# Substitutions in an antibody Fv designed against thioredoxin

The target is thioredoxin from Ligilactobacillus: MVKRLTDDNFKKETSNGFSLVAFIAPWCPPCKRQAPVIDELDSEVGKLITVGRLDTDENPETSKEFSIMTIPTMMLLKDGKKVKQLTGFHNKEELIGMVGKYMTSKKHLFRKEFSND

The starting Fv, numbered sequentially along each chain, is: VH: EVQLVESGGGLVQPGGSLRLSCAASGFTFSSEFMNWVRQAPGKGLEWVGEIELKVFGGTTHYAESVKGRFTISRDDSKNSLYLQMNSLKTEDTAVYYCARINNEQDPSGKWTNGFDPWGQGTTVTVSS VL: DIVMTQTPLSLSVTPGQPASISCKSSQSLVNIFGRTHLNWVLQKPGQSPQRLIYEASNRASGVPDRFSGSGSGTDFTLKISRVEAEDVGVYYCMQLLRPRTFGQGTKLEIK

Predicted structure:
């Protein structure tokens, strides 16, 4: 299940392992297109990584900490630190590809089950 | 054409309950944030609450004046928005509108952000 | 809650003359991306409200160009360059950040 991340729980939920976080807002049309893709991603890889979403209007402190300048932004974190981000709408294959590039011990599993670039 | 139609208004005594419905058509209901807004007789508009998309977590938000008494829900399979009103007070007397947040890009690339459309409203009267 | 204060609350205008409505918010309506979450809404007599202006200055589809919005931060203005009979109604500013809130409304009438 995609986690609802907030200024209060972000550090706790993302401090260990890999996390993919979608920074979004309700007034953002491409965020609405992105949301079901994030749900599909969680159903496929949510046992391997943390998948979360964060509303930037409700959670300005985390958004400022990571210098979020546009939405949607999908950010990959390892142990609470940003590794990579993609801005704008991205499909499931692009997101799986990004995750696969940065996971060392799981990279061959991602390549076998999922395409990546 | 995009359309919202409220129903379920009526006369109810203080302390009573009433359930309002909003039937949606002409758009993908499951993809939209839905709101309730009310207008007391001779008064201005007052936001009542909002329900988010299911894919955003389906979270509800309420004005302080109705928190704990009103519950917003949605049934995406029926294209329907609901407002359950409990422990009604005379100050809840109003016309109740449902409204969609319209979040599209305009031709200049800016994102629209506002209530469009609004329903026609349904009247709730809380009186002894 | 963010308080939205409109002035004037009532306005009587000769057809063809300009009209101006002020809206002030108790807090900035600008988010971390610099977007201004201020809307203007018109409720014509006997009708449901309708969207007029979004993000302080952008006309909604179908809104005549005699309507313009301006302002930033906490101070906003709606202007009608030449008032027509069809413009009668109540104008509300509203904000979309926190618990969403409306101004008190400004009733526009024709002299």

All structures and outcomes here come from computational prediction, and none has been measured in an assay.

Trial 1. Heavy-chain W111→I + light-chain F33→L changes two aromatic residues of the starting Fv, the first working design. The tryptophan covers target W27 through P30, and the phenylalanine touches target W27, T56 and I68 through I71. When modeled, the pair appears to leave binding about the same and is not kept. Isoleucine reaches only target P29, and leucine gives up target T56 and T70. New contacts from light-chain H37 and L97 to target D57 may compensate.

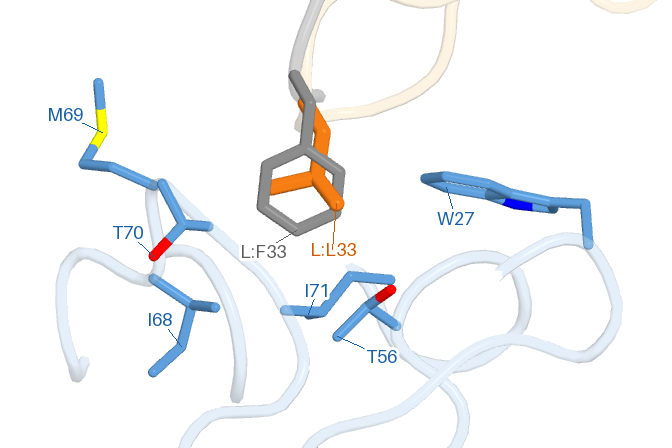
Light-chain F33→L with target W27, T56 and I68 through I71, showing the old side chain in gray, the new one in orange and target residues in blue. Dashes in these pictures mark polar contacts in a single prediction; only those that persist from model to model count as bonds in the text.

Trial 2. Heavy-chain N113→D alters a CDR-H3 residue resting against target W27. Predicted affinity probably stays level with the working design, which is retained. Aspartate makes no lasting target contact, suggesting that the asparagine's contact contributes little.

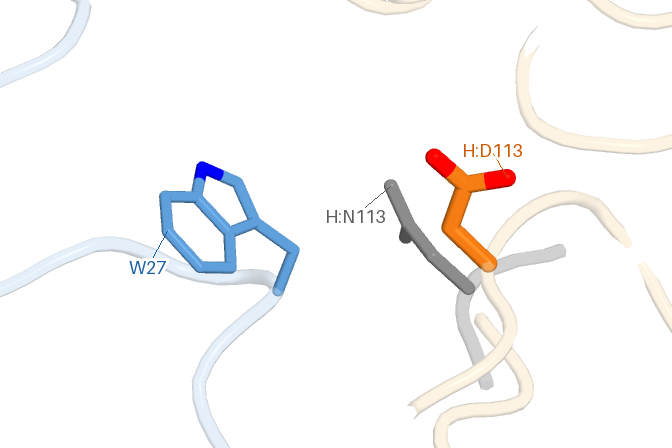
Heavy-chain N113→D with target W27.

Trial 3. Heavy-chain F56→I replaces a CDR-H2 ring lodged among target I24, C31, K32 and A35. The computed interaction loses much of its strength, and phenylalanine stays. No reliable binding arrangement emerges, so new contacts cannot be read. The shorter, branched isoleucine may be unable to fill the ring's space.

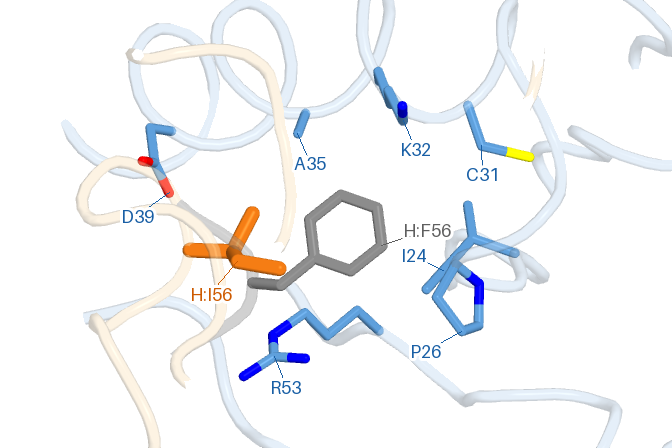
Heavy-chain F56→I with target residues including I24, C31, K32 and A35.

Trial 4. Heavy-chain N103→F + T112→F changes CDR-H3. The asparagine hydrogen-bonds to the backbone of target P26 and touches target W27 and P29, while the threonine only grazes W27. The modeled pair appears to impair binding severely and is dropped. The variant cannot be placed on the target with confidence. A lost hydrogen bond or crowding by either ring could be responsible.

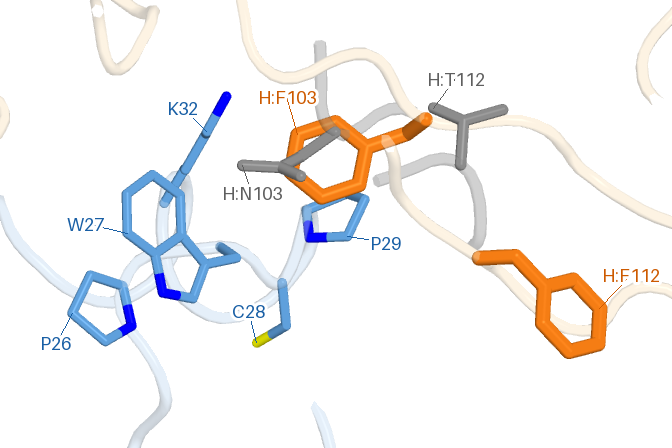
Heavy-chain N103→F + T112→F with target P26 through P29 and K32.

Trial 5. Light-chain H37→Y enlarges a CDR-L1 residue lying against target W27. Predicted affinity probably matches that of the working design, so histidine remains. Tyrosine touches and hydrogen-bonds to both target W27 and D57. These gains may be offset as heavy-chain N103 loses its bond to target P26 and heavy-chain N113 leaves target W27.

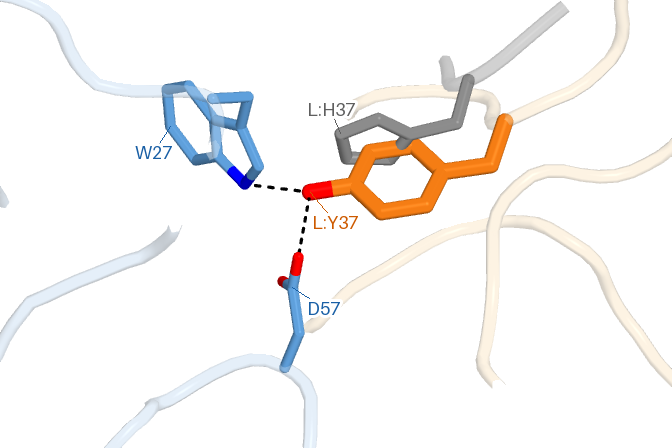
Light-chain H37→Y with target W27 and D57.

Trial 6. Heavy-chain V55→S changes a CDR-H2 residue that touches target A35 and makes a backbone hydrogen bond with target R53. The predicted interaction gains strength, and the variant becomes the working design. Serine keeps both contacts, reaches target P36 and hydrogen-bonds to target D39. Heavy-chain F56 adds target A25 and P26, although hydrogen bonds to target K32 and D57 lapse elsewhere. A small polar side chain probably suits this partly acidic helix better than valine does.

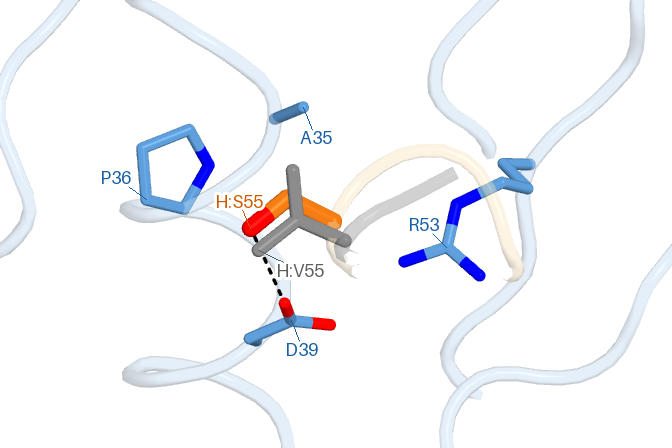
Heavy-chain V55→S with target A35, P36, D39 and R53.

Trial 7. Heavy-chain F33→I + F56→M replaces one ring against target P26 and K32, and another against target I24 through P26, C31, K32 and A35. Modeled binding appears greatly impaired, and both rings are retained. The prediction yields no dependable complex. The result echoes trial 3, but either substitution could contribute.

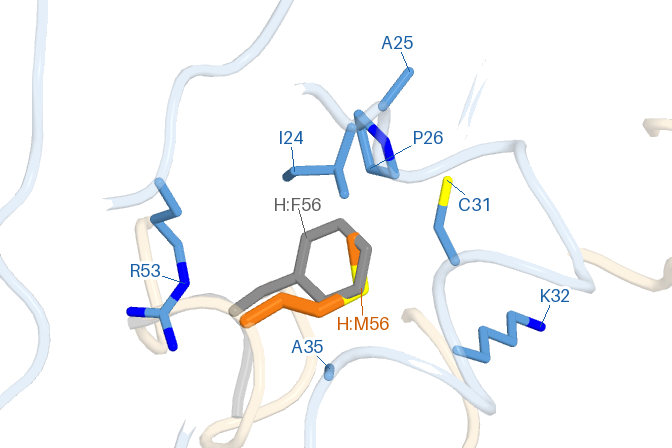
Heavy-chain F56→M with target residues including I24, P26, C31 and A35.

Trial 8. Heavy-chain W111→Y + light-chain L97→F changes the ring over target W27 through P30 and a CDR-L3 leucine that skims target D57. Predicted affinity probably rises above that of the working design, and both substitutions are carried forward. Tyrosine still covers target W27 through P29, and phenylalanine settles against target D57. The hydrogen bonds lost in trial 6 return and light-chain I32 meets target P60, while heavy-chain S55 loses its bond to target D39. A closer overall fit may explain the gain, which cannot be assigned to either substitution alone.

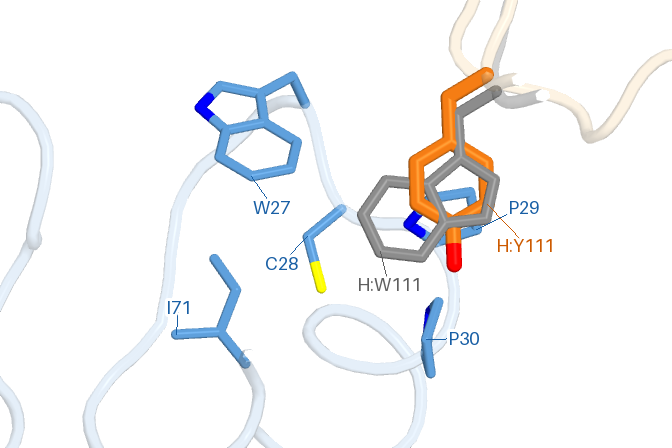
Heavy-chain W111→Y with target W27 through P30 and I71.

Trial 9. Heavy-chain G57→T adds a side chain where CDR-H2 lightly brushes target R4 and R53. The computed interaction loses strength, so glycine stays. Threonine only grazes R53. Target R4 loses its salt bridge with heavy-chain E52 and its backbone hydrogen bond with heavy-chain F56, and heavy-chain N103 loses its bond to target P26. The loop may need glycine's flexibility to sit beside R4.

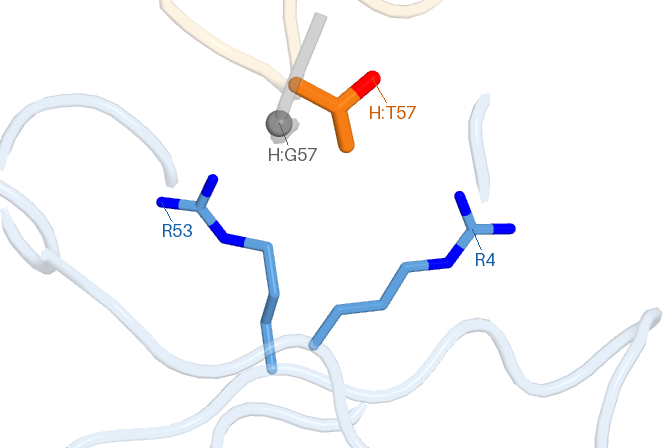
Heavy-chain G57→T with target R4 and R53.

Trial 10. Light-chain I32→P + H37→Y changes CDR-L1, where isoleucine touches target P60 and K64 and histidine now hydrogen-bonds to target W27 and D57. The modeled pair appears to weaken binding sharply and is discarded. Proline scarcely reaches the target, tyrosine contacts W27 and D57, and heavy-chain Y111 comes away from target W27 and C28. Since tyrosine alone is neutral in trial 5, on an earlier working design, the rigid proline is the likelier cause.

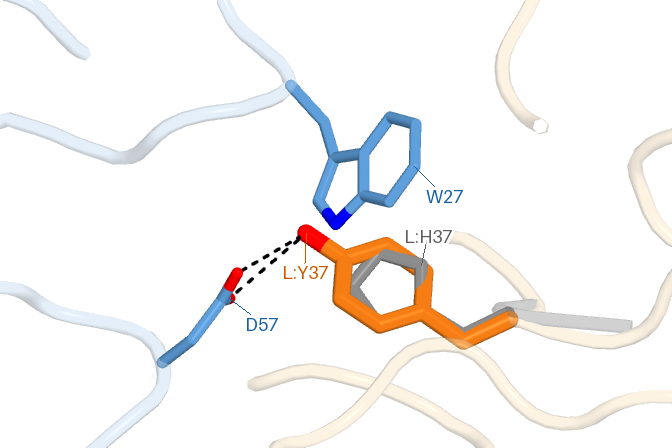
Light-chain H37→Y with target W27 and D57.

Trial 11. Heavy-chain I101→Y changes a CDR-H3 residue with no persistent target contact. Predicted affinity probably exceeds that of the working design, and the substitution is kept. Tyrosine lies against target P26 and W27. Its longer side chain likely bridges a gap, offering a flat face to the proline and tryptophan rings.

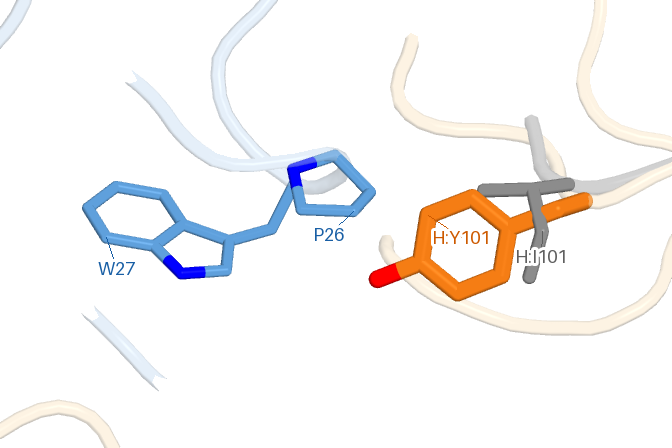
Heavy-chain I101→Y with target P26 and W27.

Trial 12. Heavy-chain N103→E replaces an amide that touches target W27 and P29 and hydrogen-bonds to target K32 and the P26 backbone. The predicted interaction becomes far weaker, and asparagine remains. Glutamate keeps the packing but bonds to the backbone of target C28 instead, while heavy-chain F56, Y101 and Y111 each lose some contact. Like phenylalanine in trial 4, a carboxylate cannot donate a hydrogen bond, which this position may require.

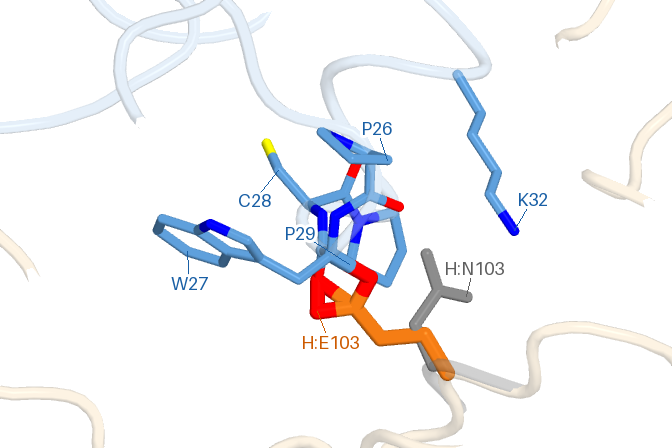
Heavy-chain N103→E with target P26 through P29 and K32.

Trial 13. Heavy-chain S31→Q + S55→V changes serines that make backbone hydrogen bonds with target K32 and R53, respectively. The second also touches target A35 and P36. Modeled binding appears much impaired, and neither substitution is kept. Both positions hold their contacts, but heavy-chain F33, F56 and Y111 lose packing. Trial 6 points toward valine as a cause, although the local contacts do not explain so large a loss.

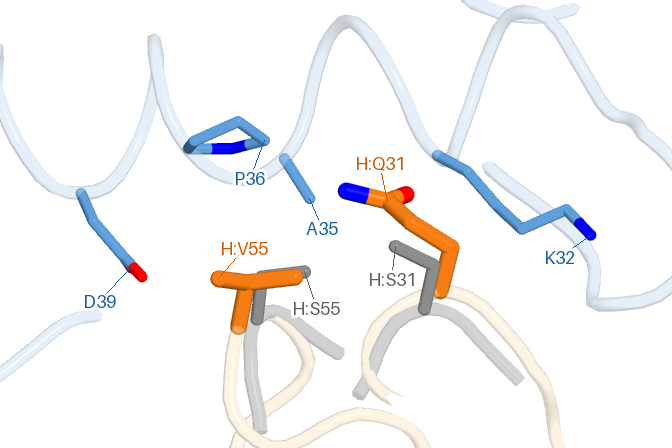
Heavy-chain S31→Q + S55→V with target K32, A35, P36 and D39.

Trial 14. Heavy-chain F56→W enlarges the ring set against target I24, A25, C31, K32 and A35. Predicted affinity probably stays level, leaving the working design unchanged. Tryptophan trades target K32 for P26, and the backbone hydrogen bond here moves from target R4 to R53. Together with trials 3 and 7, this suggests a preference for an aromatic ring, with some latitude in size.

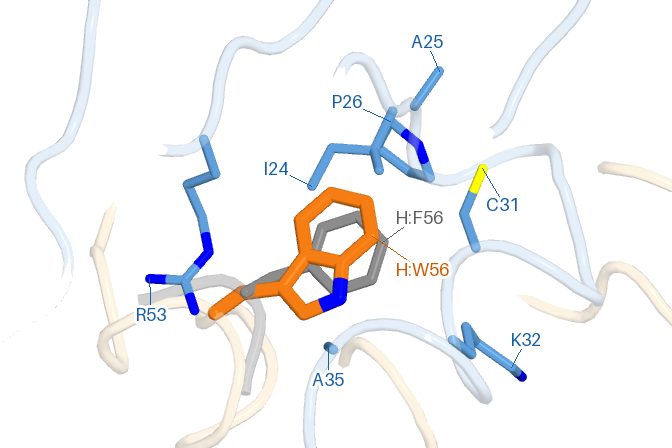
Heavy-chain F56→W with target I24 through P26, C31, K32, A35 and R53.

Trial 15. Heavy-chain S31→K changes the CDR-H1 residue that makes a backbone hydrogen bond with target K32. The computed interaction keeps roughly the strength of the working design, and serine stays. Lysine makes the same bond, presumably because a backbone contact depends little on the side chain.

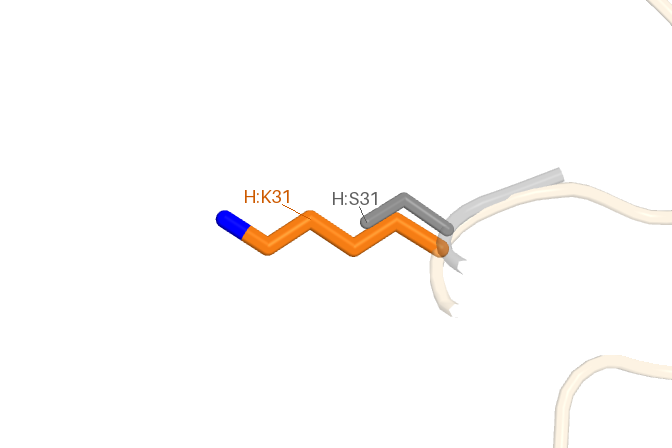
Heavy-chain S31→K, with no target residue near enough to be drawn.

Trial 16. Heavy-chain F33→S + light-chain I32→R replaces the ring against target P26 and K32 and the isoleucine against target P60, S63 and K64. The modeled pair appears to impair binding heavily and is not adopted. Serine has no stable target contact, and arginine bonds instead to the backbone of target I68. The salt bridge between heavy-chain E52 and target R4 also disappears. Lost nonpolar packing at either site is a plausible cause.

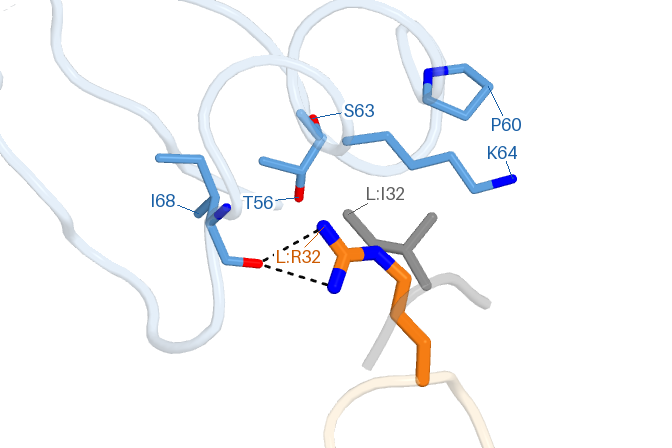
Light-chain I32→R with target T56, P60, S63, K64 and I68.

The best design carries heavy-chain V55→S + I101→Y + W111→Y and light-chain L97→F. Its interface is confidently modeled, and it is predicted to bind far better than the starting Fv.

Its sequence is: VH: EVQLVESGGGLVQPGGSLRLSCAASGFTFSSEFMNWVRQAPGKGLEWVGEIELKSFGGTTHYAESVKGRFTISRDDSKNSLYLQMNSLKTEDTAVYYCARYNNEQDPSGKYTNGFDPWGQGTTVTVSS VL: DIVMTQTPLSLSVTPGQPASISCKSSQSLVNIFGRTHLNWVLQKPGQSPQRLIYEASNRASGVPDRFSGSGSGTDFTLKISRVEAEDVGVYYCMQLFRPRTFGQGTKLEIK

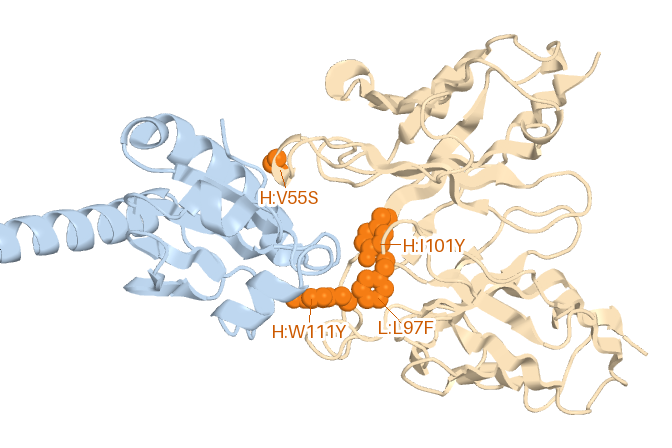
The final complex, with the target in pale blue, the Fv in pale orange and side chains that differ from the start as orange spheres.

The predictions favor a binder that surrounds the target's P26–P29 loop with aromatic rings, here heavy-chain F33, Y101 and Y111 and light-chain F33 and H37, along with a short hydrogen-bond donor at heavy-chain 103. In heavy-chain CDR-H2 they favor phenylalanine or tryptophan at 56, flanked by serine at 55 and glycine at 57. Light-chain I32 and F97 extend the nonpolar packing to target P60, K64 and D57, though neither is tested alone. Salt bridges, also untested, pair heavy-chain E32 and E52 with target K32 and R4, and light-chain R98 with target D55 and E58.

The predictions disfavor valine at heavy-chain 55, isoleucine at 56, threonine at 57 and glutamate at 103. Replacing heavy-chain F33 or light-chain I32 also looks risky, on the evidence of paired substitutions only.